# Designing a minibinder for an Enterococcus PTS EIIB domain

The target is a PTS EIIB type-3 domain-containing protein from Enterococcus.

Target sequence: MSIQNVLLLQEHPFKWNSPPRILANILKGEFDSNHLRIKVADYQKLKQQKVSANLILIEPTAKYLKPHVERLYGNQAKVEVMELNAYTALNAPLLIQQIQENLT

Starting binder sequence: DEEQRALEEFIAYLEEEARKSRNPEVRELKEEIAEVFRRMAAAGLSKEFKEQALANKGYFELSFEQDDPEVLRQALRVARENYREFVEELSQ

The predicted pose of the binder on its target:
């Protein structure tokens, strides 16, 4: 199985612990990541440079960005909004389930 | 000071949502979250740090709508951690 790049997308730059960063850190620590590479980026970074991704999960507070991200990346990545309960509860198992469902 | 006004308006929103909550555990958790933002507003943060504090407001708004103590405990942890990191940044 090839390595899959999953990008957790936040709307704004954030220097500290955003919910997407917290979730990414949990995923890296609790789940075997030999097949998954978890990254966090903000929308400004996506506009400024091409970031490699197979799946982009947008934080729910920025779901309006979905068509914009699809315009930029839809030919190379599946673009979805993070499951709301995974985001608000910081529920890494629920988020990994969403990731697995969208990488097949 | 546009960022300070925005932060104070957000705090007022959080406090009103706490007052509307009928479950005492939910209300107390919301009040504790609002208090963290109140402390940040009182800390004399730069414009940049106020913008960073406001960057997560959507997360707290969604968490408050769920009225779930477990969600709100996670939100309180996030708020407390971010406040500590803002204070640490100021001391540099």
């Amino acid at each position: 199985m090839s390595i899959q790049n999953v990008l957790l997308l936040q709307e704004h730059p954030f220097k500290w612990n955003s919910p997407p960063r917290i979730l990414a850190n949990i995923l890296k620590g609790e789940f075997d990541s030999n097949h998954l590479r978890i990254k966090v980026a903000d929308y400004q970074k996506l506009k400024q440079q091409k970031v490699s991704a197979n799946l982009i999960l947008i934080e729910p507070t920025a779901k309006y960005l979905k068509p914009h991200v699809e315009r930029l990346y839809g030919n190379q990545a599946k673009v979805e909004v993070m499951e709301l309960n995974a985001y608000t509860a910081l529920n890494a198992p629920l988020l990994i389930q969403q990731i697995q469902e969208n990488l097949t | 000071d546009e960022e300070q006004r925005a932060l104070e308006e957000f705090i007022a929103y959080l406090e009103e949502e706490a007052r509307k909550s009928r479950n005492p555990e939910v209300r107390e958790l919301k009040e504790e979250i609002a208090e963290v933002f109140r402390r940040m507003a009182a800390a004399g943060l730069s414009k940049e740090f106020k913008e960073q504090a406001l960057a997560n407001k959507g997360y707290f708004e969604l968490s408050f709508e769920q009225d779930d103590p477990e969600v709100l405990r996670q939100a309180l942890r996030v708020a407390r951690e971010n406040y500590r990191e803002f204070v640490e940044e100021l001391s540099q």

All structures and binding effects here are predicted by computation, not measured in a laboratory.

## Contacts with target T61, W16 and L90

The first variant makes the binder mutations G58S/R77L/F86V. G58, in helix 3, grazes target T61. In helix 4, R77 has no lasting contact and F86 rests on target W16. When these mutations are modeled, the complex is destabilized, so the starting design remains the current lead. S58 now presses on T61, L77 stays clear of the target, and V86 still reaches W16. The smaller valine may support that ring less well, but this variant cannot separate the three mutations.

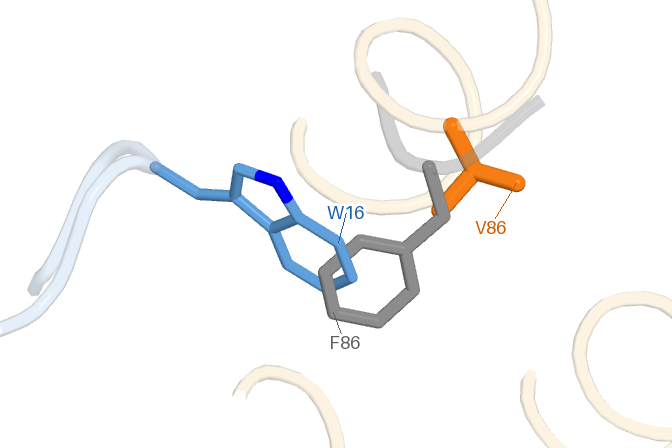
F86V beside target W16, with the old side chain in gray, the new one in orange and target residues in blue. Dashes in these pictures mark polar contacts in a single prediction; the text counts only contacts that most of the models share.

Q74K replaces a helix 4 glutamine that lies against target L90. What it produces is tighter predicted binding, and it becomes the current lead. K74 touches target A89 and L90 and hydrogen-bonds to the A89 backbone. Lysine probably suits this spot because its flexible carbon chain can lie along nonpolar residues while its amino group reaches a backbone carbonyl.

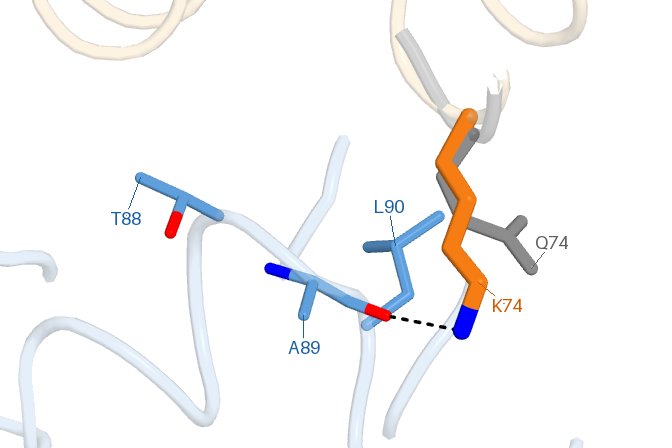
Q74K with target T88, A89 and L90.

G58A adds a methyl group where the glycine only brushes target T61. If tested, it should come out behind the current lead. A58 sits against T61, but binder Q66 loses its hydrogen bond to target N85. Even a small side chain here may nudge helix 3 out of place.

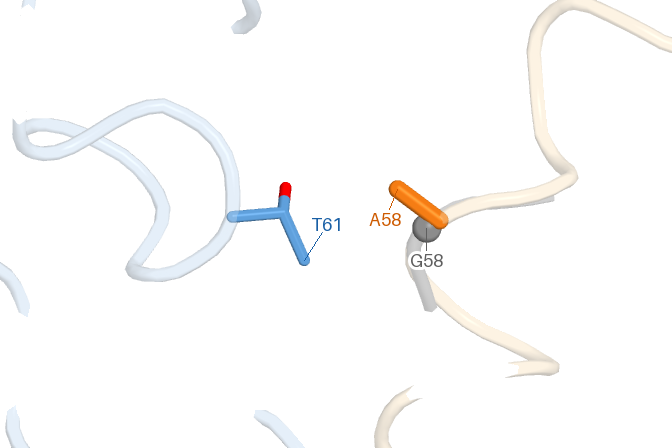
G58A with target T61.

## Helix 3 along target F14, P19 and T88

A55T/N56F/S63N alters two residues that rest on target F14, A55 and N56, along with S63, which skims target T88. The predicted effect on affinity is strongly detrimental. T55 adds contact with target H12, F56 with S18 and P19, and N63 settles against T88. However, binder Q66 loses its bond to target N85, V71 leaves target A89, and N82 leaves target F14. The added bulk may displace the helices, though no single mutation can be blamed.

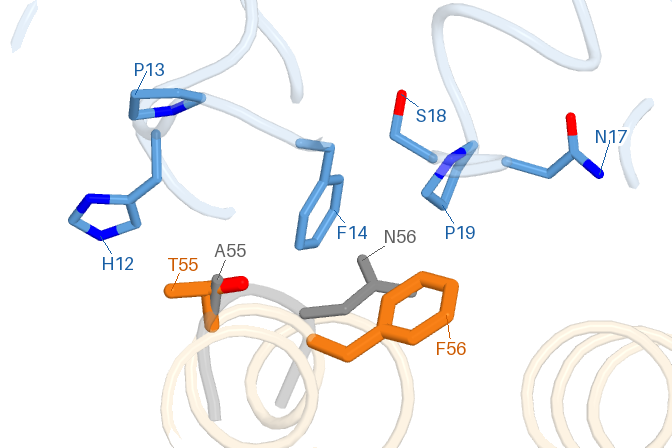
N56F and A55T with target H12, P13, F14, N17, S18 and P19.

Y59W enlarges a helix 3 aromatic that contacts target P19, Y87 and T88 and hydrogen-bonds to the T88 backbone. This variant shows better predicted binding and becomes the current lead, with K74 retained. W59 spans P19, Y87 and L90 and bonds to the backbones of both Y87 and T88. Binder Q52 and N56 gain bonds to the backbones of target P13 and N17, respectively, while Q66 gives up its bond to T88. The broader ring likely fills this nonpolar patch better while still supplying a hydrogen-bond donor.

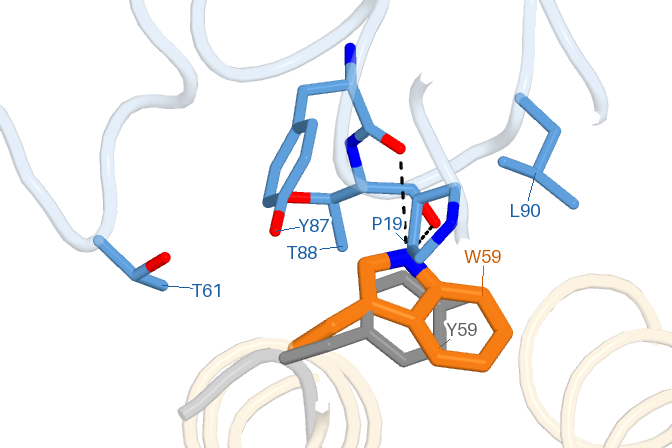
Y59W with target P19, T61, Y87, T88 and L90.

## Helix 4 at target K15 and A89

E89L replaces the binder glutamate in helix 4 that forms a salt bridge with target K15. In the model, the complex is destabilized. L89 leans on target W16 instead, and binder N82 loses contact with that ring. The new hydrophobic contact apparently does not repay the lost charge pair.

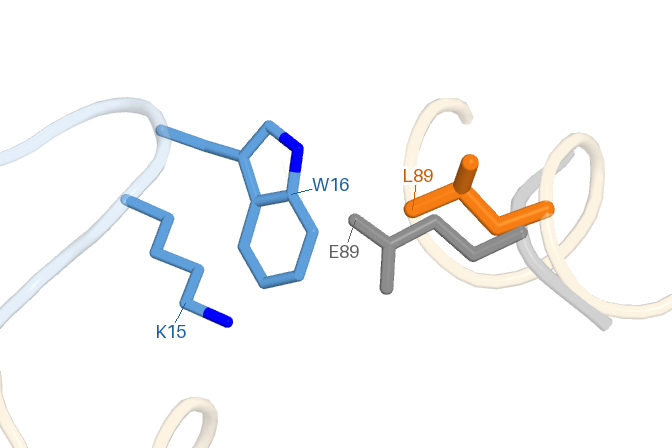
E89L with target K15 and W16.

K74Y puts an aromatic ring in place of the lysine bonded to the backbone of target A89. The result is much weaker predicted binding. Y74 lies against target L90 without making that bond, and binder N82 loses a contact with target N17. A rigid ring probably cannot place a donor where lysine does.

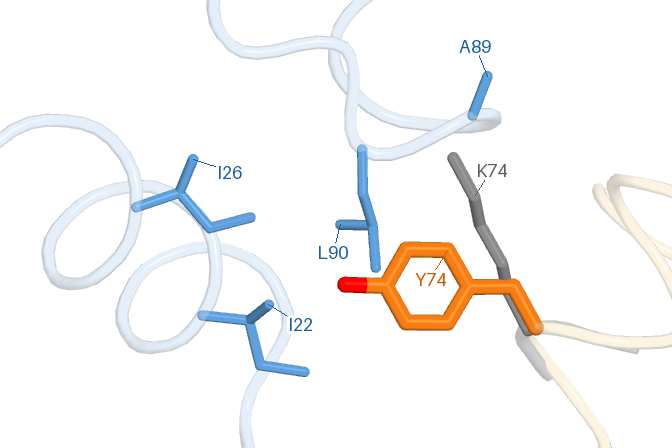
K74Y with target I22, I26, A89 and L90.

K74I exchanges the same backbone-bonding lysine for a branched hydrophobe. If tested, it should fall far behind the current lead. I74 touches target A89 and L90 but has no side-chain donor, and binder W59 also loses its bond to the target T88 backbone. Together, the lysine, glutamine, tyrosine and isoleucine versions suggest that reaching the A89 backbone matters more than covering the nearby nonpolar surface.

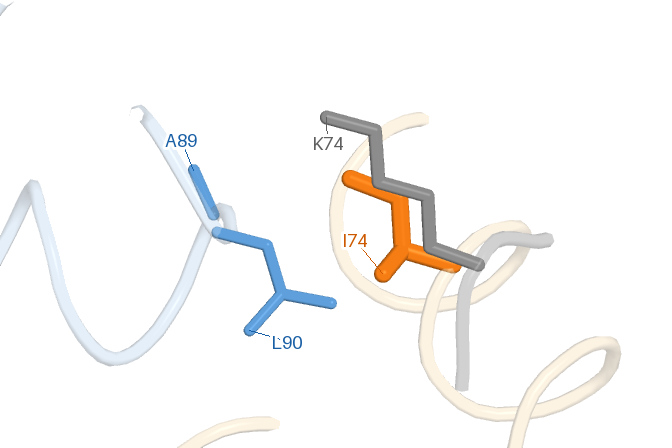
K74I with target A89 and L90.

## Around target W16 and N17

G58R/E81S/N82A changes G58, which grazes target T61, and two helix 4 residues. E81 brushes target N17, while N82 contacts target F14, W16 and N17 and hydrogen-bonds to both the side chain and backbone of N17. The expected effect on affinity is severely detrimental. R58 meets T61, S81 has no lasting contact, and A82 keeps only W16. Binder N56 and W59 also lose bonds to the target backbone. Removing the N82 amide is a plausible cause, but so is crowding at position 58, where even alanine is unfavorable.

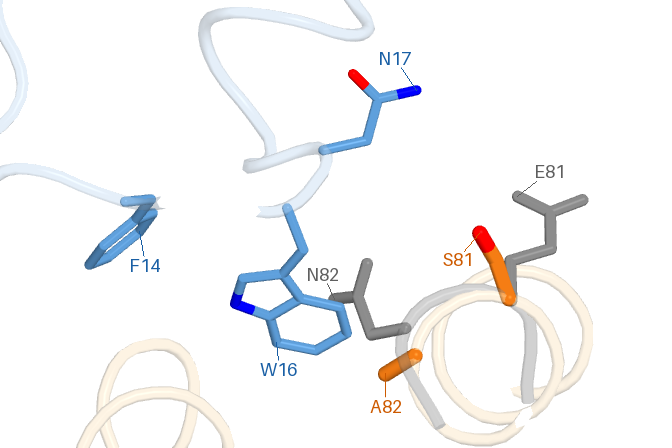
N82A and E81S with target F14, W16 and N17.

F86V, now on its own, shrinks the phenylalanine resting on target W16. This variant shows poorer predicted binding. V86 makes no steady contact with the target, and binder N56 and N82 each lose a hydrogen bond to target N17. Valine did reach W16 in the first variant, but both results fit the idea that a large ring supports this loop better.

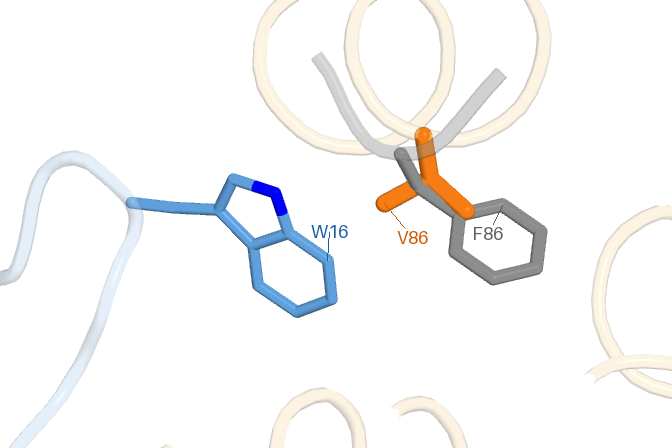
F86V with target W16.

In N56Q/S63V/V87L, the outgoing N56 touches target F14 and S18 and bonds to the backbone of target N17. Binder S63 skims target T88, and binder V87 has no regular contact. When the three mutations are modeled, the complex is stabilized, and all are carried into the new current lead. Q56 keeps only F14, V63 still just skims T88, and L87 stays off the target. Elsewhere, binder M40 in helix 2 reaches target W16, and binder E85 trades its W16 contact for a hydrogen bond to N17. The mutated residues' own contacts do not explain the gain. Subtle repacking of the binder might, but none can be credited individually.

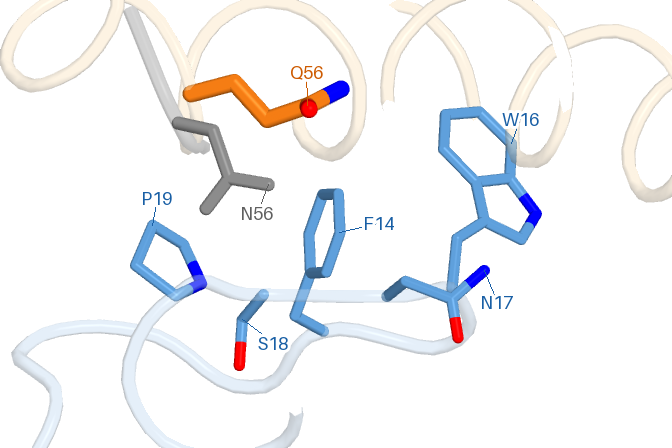
N56Q with target F14, W16, N17, S18 and P19.

## The target loop from H12 to N17

E48Q neutralizes the helix 3 glutamate that forms a salt bridge with target K15. It leaves predicted binding essentially unaltered, and the current lead is kept. Q48 makes only glancing contact with K15. This bridge seems dispensable, perhaps because binder E89 still pairs with the same lysine.

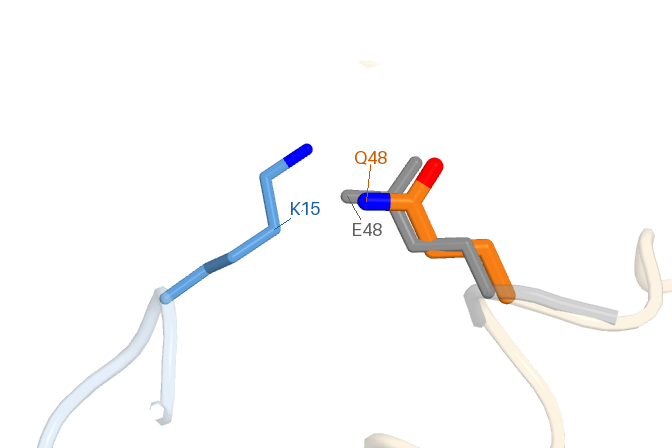
E48Q with target K15.

E48L/F49S/Q56F changes three helix 3 residues: E48 pairs with target K15, F49 lies on target W16, and Q56 lies on target F14. If tested, this variant should trail the current lead by a wide margin. L48 loses contact, S49 hardly reaches W16, and F56 spreads over target F14, S18 and P19, while binder N82 loses a bond to target N17. Since E48Q is tolerated, the lost salt bridge is an unlikely sole cause. Uncovering W16 and crowding position 56 are likelier, though neither is isolated.

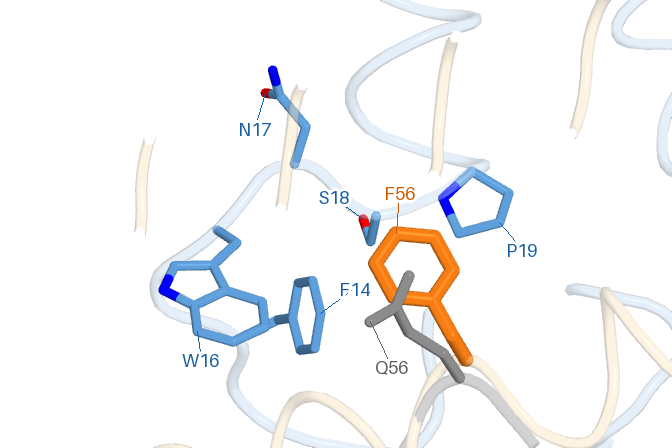
Q56F with target F14, W16, N17, S18 and P19.

Q52W replaces a helix 3 glutamine that contacts target F14, K15 and W16 and hydrogen-bonds to the backbones of P13 and K15. The predicted effect on affinity is detrimental. W52 still touches F14 and W16, but exchanges those bonds for one to the target N17 backbone. Binder M40 and N82 lose contact with W16, and N82 loses a bond to N17. A slim amide probably fits the loop backbone in a way the bulky indole cannot.

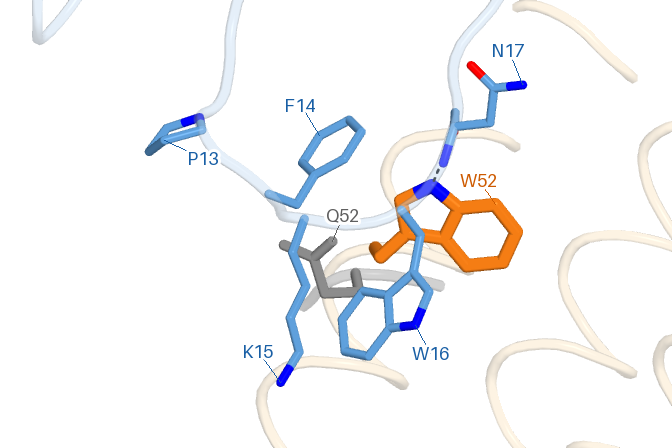
Q52W with target P13, F14, K15, W16 and N17.

E89D shortens the binder acid, which in the current lead pairs with target K15 and hydrogen-bonds to target W16. This variant shows about the same predicted binding and is not carried forward. D89 preserves both interactions. Set beside E89L, this suggests that the carboxylate matters more than the chain length.

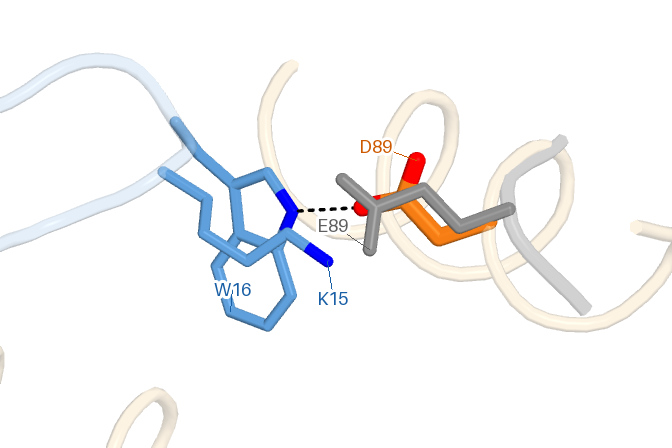
E89D with target K15 and W16.

E81L makes a hydrophobe of the helix 4 glutamate that brushes target N17. The modeled complex is essentially unaffected, so the current lead stays. L81 is just as marginal a contact, probably too peripheral for its chemistry to count.

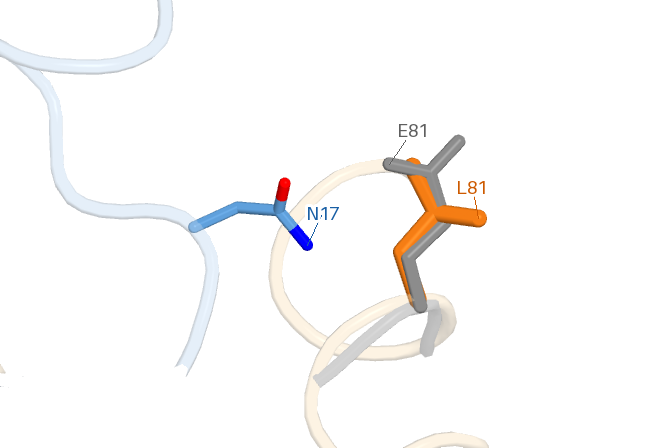
E81L with target N17.

A55Q lengthens the helix 3 alanine that sits against target H12 and F14. It yields no clear change in predicted binding and is not kept. Q55 touches the same residues without adding a hydrogen bond, so there seems to be room here but little reward for using it.

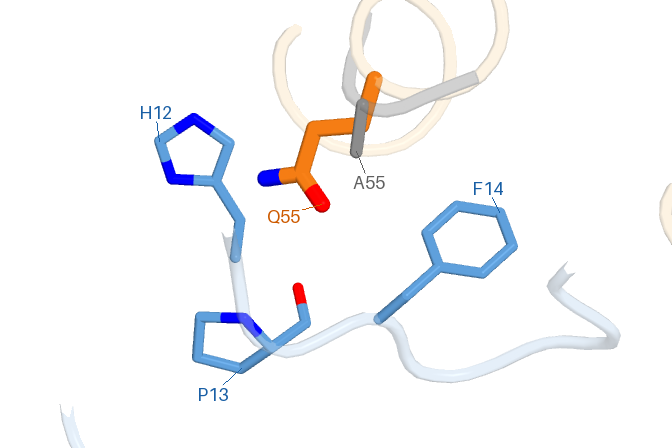
A55Q with target H12, P13 and F14.

## The interface as a whole

The best design overall carries N56Q/Y59W/S63V/Q74K/V87L. It is predicted to bind far better than the starting design, and its interface is modeled with confidence.

Final binder sequence: DEEQRALEEFIAYLEEEARKSRNPEVRELKEEIAEVFRRMAAAGLSKEFKEQALAQKGWFELVFEQDDPEVLRKALRVARENYREFLEELSQ

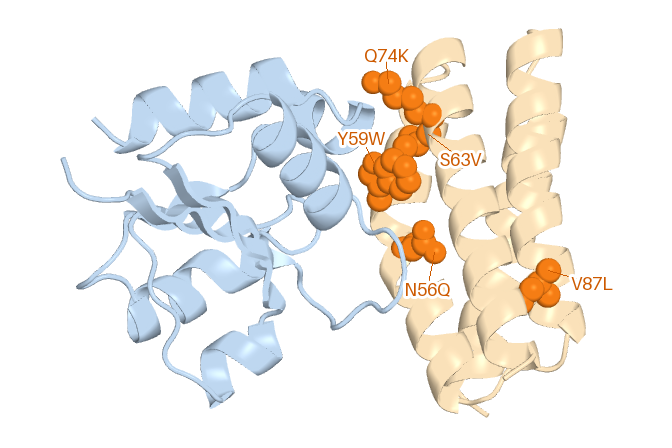
The whole final complex, with the target in pale blue, the binder in pale orange and side chains that differ from the start as orange spheres.

The predictions favor a binder that combines nonpolar packing with hydrogen bonds to the target's backbone in two regions. At the patch formed by target P19 and Y87 through L90, they favor tryptophan at binder position 59 and a long, flexible donor, lysine, at 74. Binder L62, V71 and V78 supply surrounding nonpolar contacts, though they are never varied.

At the target loop from H12 to N17, they favor glutamine at binder position 52, phenylalanine at 86 against W16, and an acid of either length at 89 to pair with K15. Binder F49 and N82 look worth keeping, and Q56, V63 and L87 worth adopting together, although that evidence comes only from combined mutations. Positions 48, 55 and 81 tolerate the single substitutions tried.

The predictions argue against replacing G58, putting tyrosine or isoleucine at 74 or tryptophan at 52, shrinking F86, or making 89 hydrophobic. Phenylalanine at 56 is also suspect, though it is never tried alone. Against this target, extra contact is rarely favored when it costs a well-placed polar interaction.